The binder covers a patch of strands and loops on a TNase-like domain-containing protein from Rhodobacterales. It is a highly charged surface, with arginines and acidic side chains lying among a tyrosine and a pair of tryptophans. The binder is an antibody Fv.

Target sequence, which may be one domain of the protein: MITAIASIILSVGIHVHDGDTIGRGPDRVRIWGIDAPELQEPGGKASRDHLRSLIVDQTLACTMIERDRYGRRVMRCTLPGGVDLACAMVAAGHAQDWPRYIGGAYSRC

Starting Fv: VH: QVQLVQSGAEVKKPGASVKVSCKGSGYTFTDYYIHWVRQAPGQRLEWIGEIEAEDGETKYNQKFKGRVTLTVDISASTAYMELSSLRSEDTAVYYCARLQELKSRFYFLDIWGQGTLVTVSS VL: DVVMTQSPLSLPVTPGEPASISCRSSQSLQNSYRISKLNWYLQKPGQSPQLLIYGASNRASGVPDRFSGSGSGTDFTLKISRVEAEDVGVYYCMQDYQAPVTFGQGTKVEIK

Binder residues carry H: or L: for the heavy or light chain and are numbered sequentially along each, while target residues have no prefix. Nothing here is measured in a lab: the structures are predicted, and every effect is judged from the computed interface.

At the start, target Y70 is surrounded by H:Y33, H:H35, H:L99, H:Y107 and L:D96, and its neighbour R69 forms salt bridges with H:E50 and L:D96. CDR-H3 also reaches R30 and D35, while CDR-L1 lies against W32, E66 and W98. Each candidate is compared with the parent sequence, meaning the best design up to that point.

## Candidate 1: H:107, L:31 and L:101

The changes are Y to R at position H:107, N to L at position L:31 and V to L at position L:101. In CDR-H3, H:Y107 hydrogen-bonds to D68 and rests against D68 and Y70. L:N31 only grazes E66, as L:V101 does R69.

Predicted binding is sharply reduced, and no reliable pose emerges. Losing the aromatic ring beside Y70 is a plausible cause, though the three changes cannot be separated.

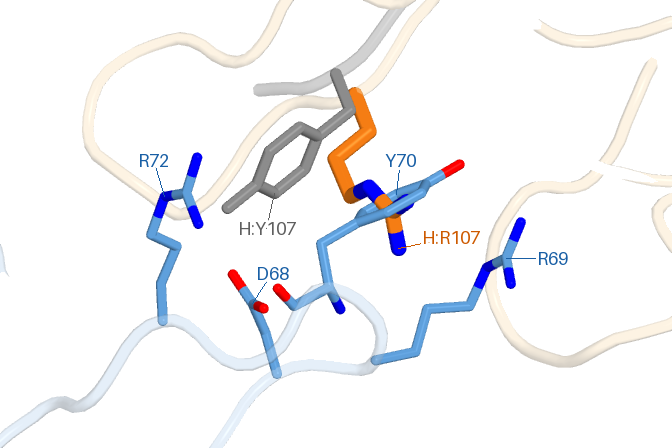
Y to R at position H:107 is laid onto the parent pose, with the old side chain gray, the new one orange and target D68, R69, Y70 and R72 blue. Only one of the repeated predictions is pictured each time, with dashes for its possible hydrogen bonds; the description keeps to bonds found in a majority of the models.

## Candidate 2: H:101, H:103 and L:101

This one combines E to Y at position H:101, K to D at position H:103 and V to Q at position L:101. Within CDR-H3, H:E101 makes salt bridges to R28 and R72, and H:K103 leans on E38. L:V101 sits at the fringe of R69.

The candidate ranks far lower and cannot be docked with confidence. An aspartate near E38 may be repelled, which is one possible contribution.

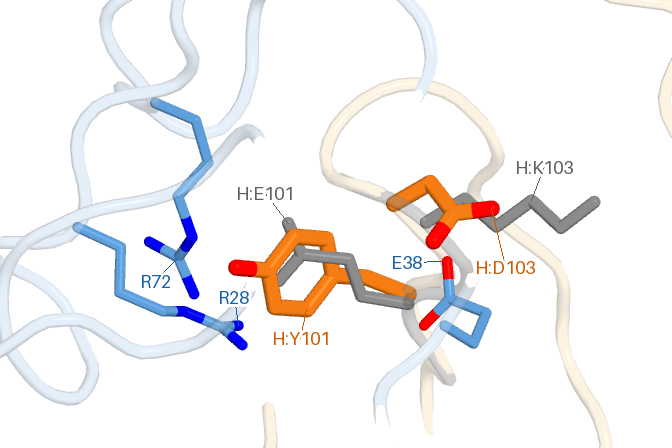
K to D at position H:103 and E to Y at position H:101 are overlaid on the parent pose near R28, E38 and R72.

## Candidate 3: H:99, H:103 and L:31

Here we have L to F at position H:99, K to N at position H:103 and N to R at position L:31. H:L99 lines the Y70 site, H:K103 contacts E38, and L:N31 brushes E66.

The modelled interface deteriorates badly, leaving the new contacts uncertain. Phenylalanine may be too bulky for the crowded space around Y70, but either companion change could matter.

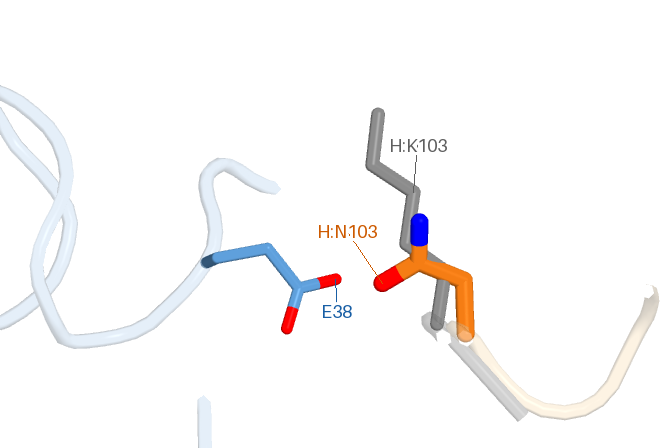
K to N at position H:103 is shown on the parent pose beside E38.

## Candidate 4: L:32, L:34 and L:101

The light chain takes S to N at position L:32, R to W at position L:34 and V to W at position L:101. In CDR-L1, L:S32 hydrogen-bonds to E66 and L:R34 lies against I102. In CDR-L3, L:V101 hardly reaches R69.

Together these are expected to reduce affinity greatly. The binder has no settled placement, perhaps because two rigid indole rings are hard to accommodate.

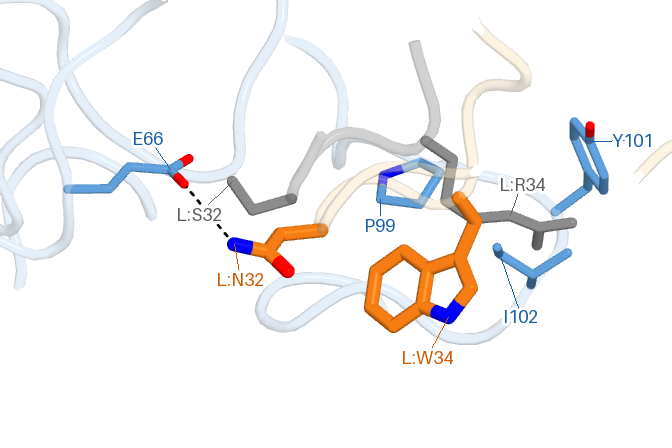
S to N at position L:32 and R to W at position L:34 appear with target E66, P99, Y101 and I102.

## Candidate 5: H:104 and L:96

S to H at position H:104 is paired with D to P at position L:96. H:S104 sits against R30. L:D96, in CDR-L3, holds R69 through a salt bridge and a backbone hydrogen bond, and also hydrogen-bonds to Y70.

The pair is predicted to weaken binding severely, with no dependable pose. Proline offers neither a carboxylate nor a backbone NH, and histidine may crowd R30, so either could be responsible.

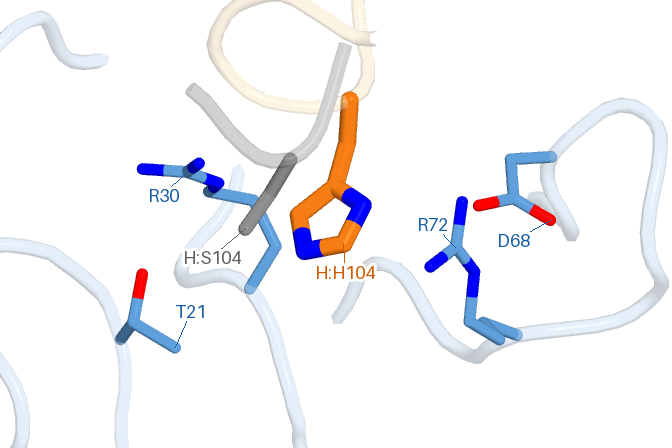
S to H at position H:104 is drawn among T21, R30, D68 and R72.

## Candidate 6: H:50, H:54 and L:96

Three acids become hydrophobic: E to I at position H:50, E to L at position H:54 and D to M at position L:96. H:E50 in CDR-H2 and L:D96 both pair with R69, and the latter also bonds to Y70. H:E54 has no consistent target contact.

This ranks far below the parent sequence, and its docking is unresolved. The likely reason is that R69 loses both of its countercharges on the binder.

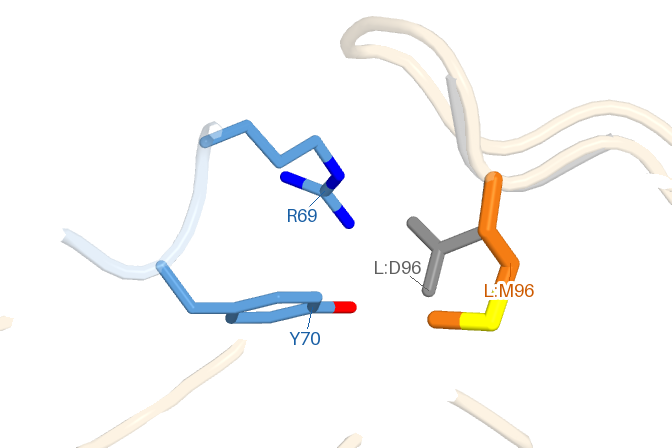
D to M at position L:96 is superimposed on the parent pose next to R69 and Y70.

## Candidate 7: H:101 and L:32

The changes are E to I at position H:101 and S to R at position L:32. The glutamate bridges R28 and R72, and the serine hydrogen-bonds to E66.

Predicted binding is greatly reduced. With no trustworthy pose, I cannot tell whether the trouble is a branched isoleucine in CDR-H3, a long arginine in the serine's place, or both.

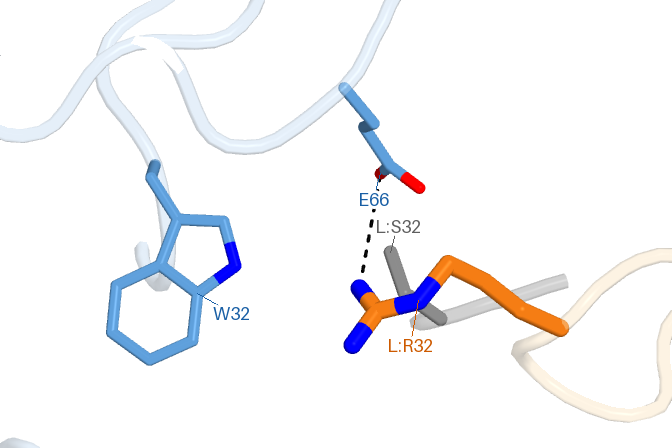
S to R at position L:32 is seen with W32 and E66.

## Candidate 8: H:99, H:105 and L:32

This candidate carries L to F at position H:99, R to Y at position H:105 and S to R at position L:32. H:R105, in CDR-H3, forms a salt bridge with D35 while lying against the like-charged R30. H:L99 touches Y70, and L:S32 bonds to E66.

The modelled interface deteriorates steeply, and no clear arrangement survives. The changes at H:99 and L:32 have each appeared in another poor candidate, which makes them suspects without isolating either.

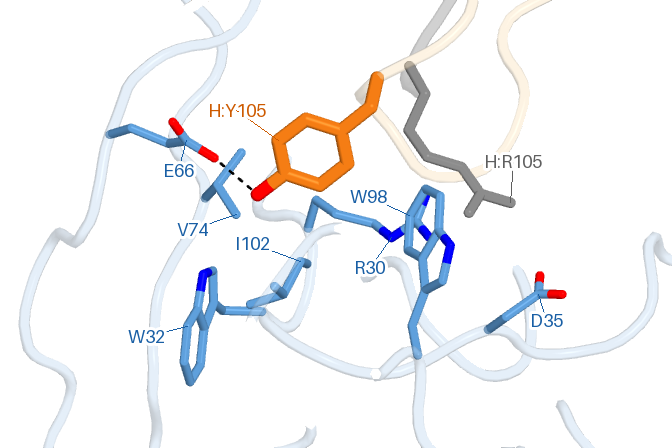
R to Y at position H:105 is shown with target residues including R30, W32, D35 and W98.

## Candidate 9: H:101, H:104 and L:31

Next come E to I at position H:101, S to G at position H:104 and N to S at position L:31. The old residues respectively pair with R28 and R72, rest on R30 and skim E66.

The candidate ranks lower, though less drastically than the earlier ones. Its pose is still uncertain. Glycine might loosen CDR-H3, or isoleucine might fit poorly, but there are no contacts to decide the matter.

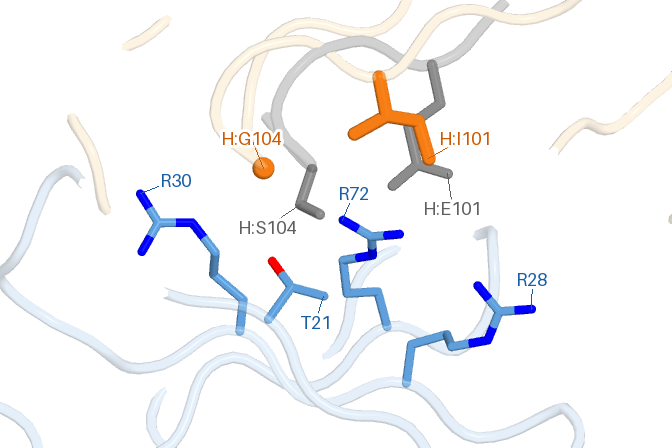
E to I at position H:101 and S to G at position H:104 are drawn with T21, R28, R30 and R72.

## Candidate 10: H:101, L:34 and L:96

The set is E to W at position H:101, R to V at position L:34 and D to W at position L:96. H:E101 engages R28 and R72, L:R34 contacts I102, and L:D96 grips R69 and Y70.

These changes are predicted to weaken binding greatly, and they yield no convincing complex. All three replacements of L:D96 accompany large losses, suggesting that a small acid suits this site, although none is tested alone.

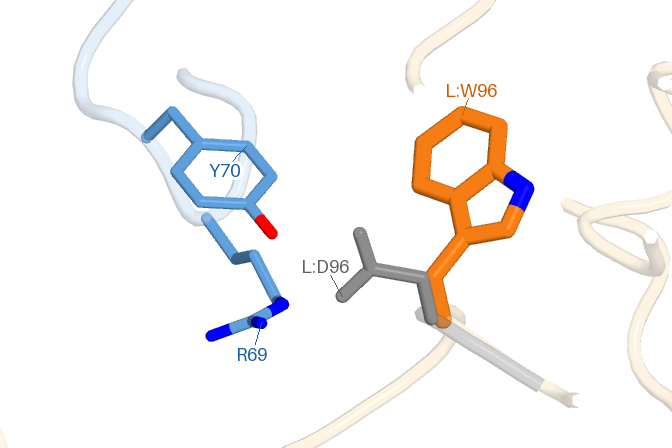
D to W at position L:96 is placed on the parent pose beside R69 and Y70.

## Candidate 11: H:105 and L:33

R to Y at position H:105 now comes with Y to E at position L:33. H:R105 pairs with D35 close to R30, while L:Y33 in CDR-L1 lies on W32, V74 and W98.

The modelled interface improves, and this becomes the parent sequence. L:E33 forms a salt bridge with R30, hydrogen-bonds to the G33 backbone and still touches W32. H:Y105 rests on R30 and W98 and hydrogen-bonds to D35. Nearby, H:S104 gains a hydrogen bond to T21, and H:K103 a backbone hydrogen bond to E38.

My reading is that R30 benefits from losing a positive neighbour and gaining a negative one. The result also suggests that the tyrosine alone does not explain candidate 8.

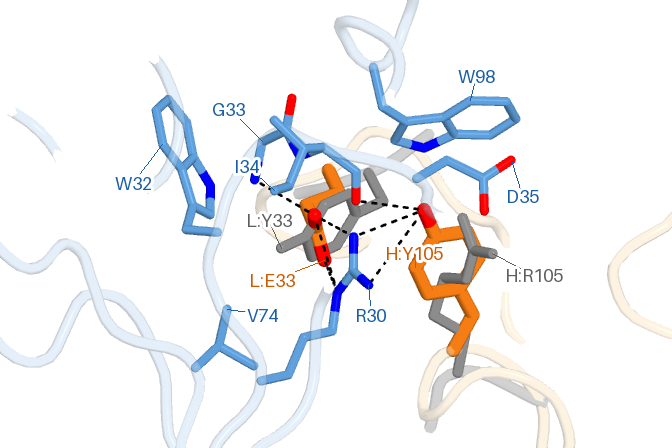
Y to E at position L:33 and R to Y at position H:105 appear with target residues including R30, W32, G33, D35 and W98.

## Candidate 12: H:59, H:105 and L:97

The new parent sequence receives K to E at position H:59, Y to F at position H:105 and Y to R at position L:97. H:K59 places a positive charge near R69, which L:Y97 just grazes. H:Y105 bonds to D35 and contacts R30 and W98.

Predicted binding is reduced, even though H:E59 forms a salt bridge with R69 and L:R97 forms one with E66. H:F105 keeps the ring contacts but loses the bond to D35, and the backbone bond between H:K103 and E38 also goes. These losses may outweigh the added charge pairs.

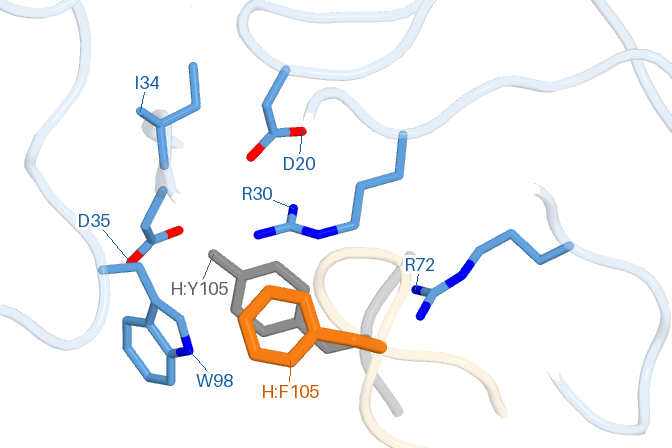
Y to F at position H:105 is shown with surroundings that include R30, D35 and W98.

## Candidate 13: H:99, H:105 and L:101

Here the changes are L to F at position H:99, Y to S at position H:105 and V to F at position L:101. H:L99 abuts Y70, H:Y105 spans R30, D35 and W98, and L:V101 lightly touches R69.

The combination ranks far lower, with no well-defined pose. Serine is probably too short to span the tyrosine's partners, and phenylalanine at H:99 again accompanies a large loss.

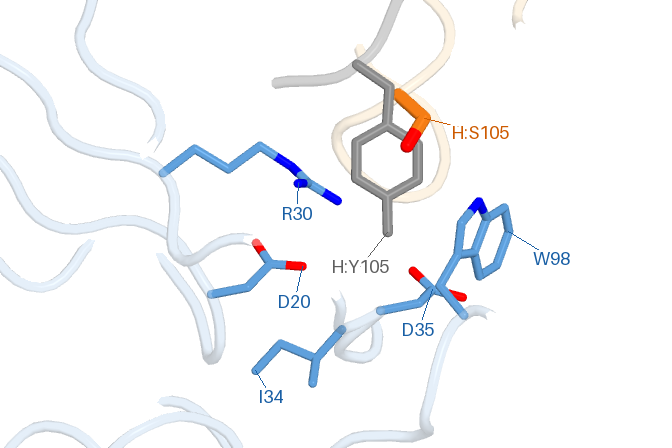
Y to S at position H:105 is drawn with D20, R30, I34, D35 and W98.

## Candidate 14: H:104 and L:35

S to F at position H:104 is combined with I to L at position L:35. H:S104 hydrogen-bonds to T21 and sits against R30, while L:I35 in CDR-L1 makes glancing contact with W98.

This is expected to reduce affinity substantially, and the binder cannot be placed reliably. I suspect the phenylalanine, which removes a hydroxyl and, like histidine earlier, puts a ring where there may be little room.

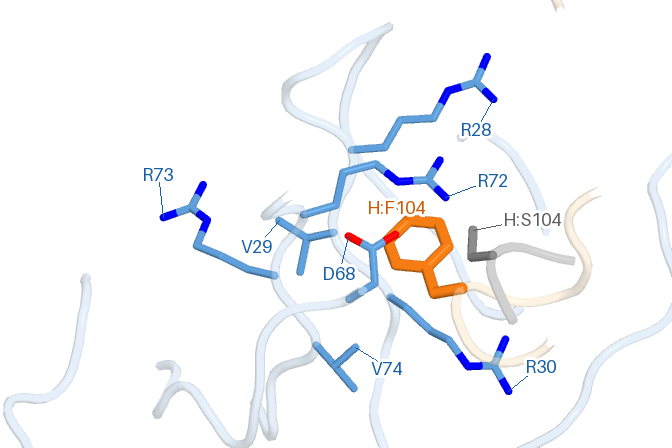
S to F at position H:104 is seen among target residues including R28, R30, D68 and R72.

## Candidate 15: H:101, H:105 and L:35

This candidate has E to L at position H:101, Y to R at position H:105 and I to L at position L:35. H:E101 pairs with R28 and R72, H:Y105 contacts R30, D35 and W98, and L:I35 brushes W98.

Predicted binding is improved, and all three changes are kept. H:L101 gives up the salt bridges and lies against R72, so an acid is not essential there. The restored H:R105 pairs with D35, hydrogen-bonds to the I34 backbone and rests on R30 and W98. L:L35 still only grazes W98.

Elsewhere, H:S104 gains a backbone hydrogen bond with R30, H:F106 meets W98 and L:N31 bonds to E66, while L:D96 loses its backbone bond with R69. Perhaps L:E33 now offsets the repulsion between H:R105 and R30, but no single change can take the credit.

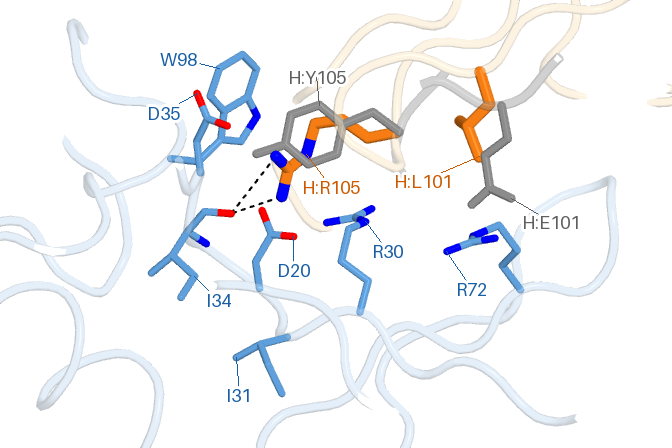
Y to R at position H:105 and E to L at position H:101 are shown with target residues including R30, I34, D35, R72 and W98.

## What this target wants

Candidate 15 is the best design overall: VH: QVQLVQSGAEVKKPGASVKVSCKGSGYTFTDYYIHWVRQAPGQRLEWIGEIEAEDGETKYNQKFKGRVTLTVDISASTAYMELSSLRSEDTAVYYCARLQLLKSRFYFLDIWGQGTLVTVSS VL: DVVMTQSPLSLPVTPGEPASISCRSSQSLQNSERLSKLNWYLQKPGQSPQLLIYGASNRASGVPDRFSGSGSGTDFTLKISRVEAEDVGVYYCMQDYQAPVTFGQGTKVEIK

It differs from the start by E to L at position H:101, Y to E at position L:33 and I to L at position L:35. It ranks far higher than the start, although its predicted interface is only moderately confident.

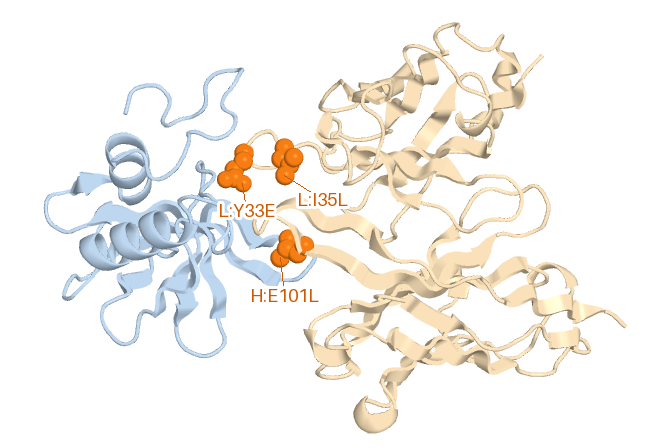
The whole final complex has the target in pale blue, the binder in pale orange and the side chains that differ from the start as orange spheres.

The predictions favor keeping target Y70 enclosed by H:Y33, H:H35, H:L99 and H:Y107, with acids at H:50 and L:96 to meet R69. Around R30, they favor glutamate at L:33 and a small hydroxyl side chain at H:104. At H:105 they prefer a long side chain that reaches W98 and donates a hydrogen bond to D35, and both tyrosine and arginine serve alongside L:E33. Small polar residues at L:31 and L:32 suit E66, and the best design retains H:K103 by D35 and E38, and L:R34 against P99 and I102. Leucine is accepted at H:101, whereas isoleucine and aromatic residues there appear only in lower-ranking candidates.

Because the changes always come in groups, the cautions are inferences. The predictions argue against rings at H:99 and H:104, larger side chains at L:32, losing the hydrogen-bond donor at H:105, and removing the acids around R69.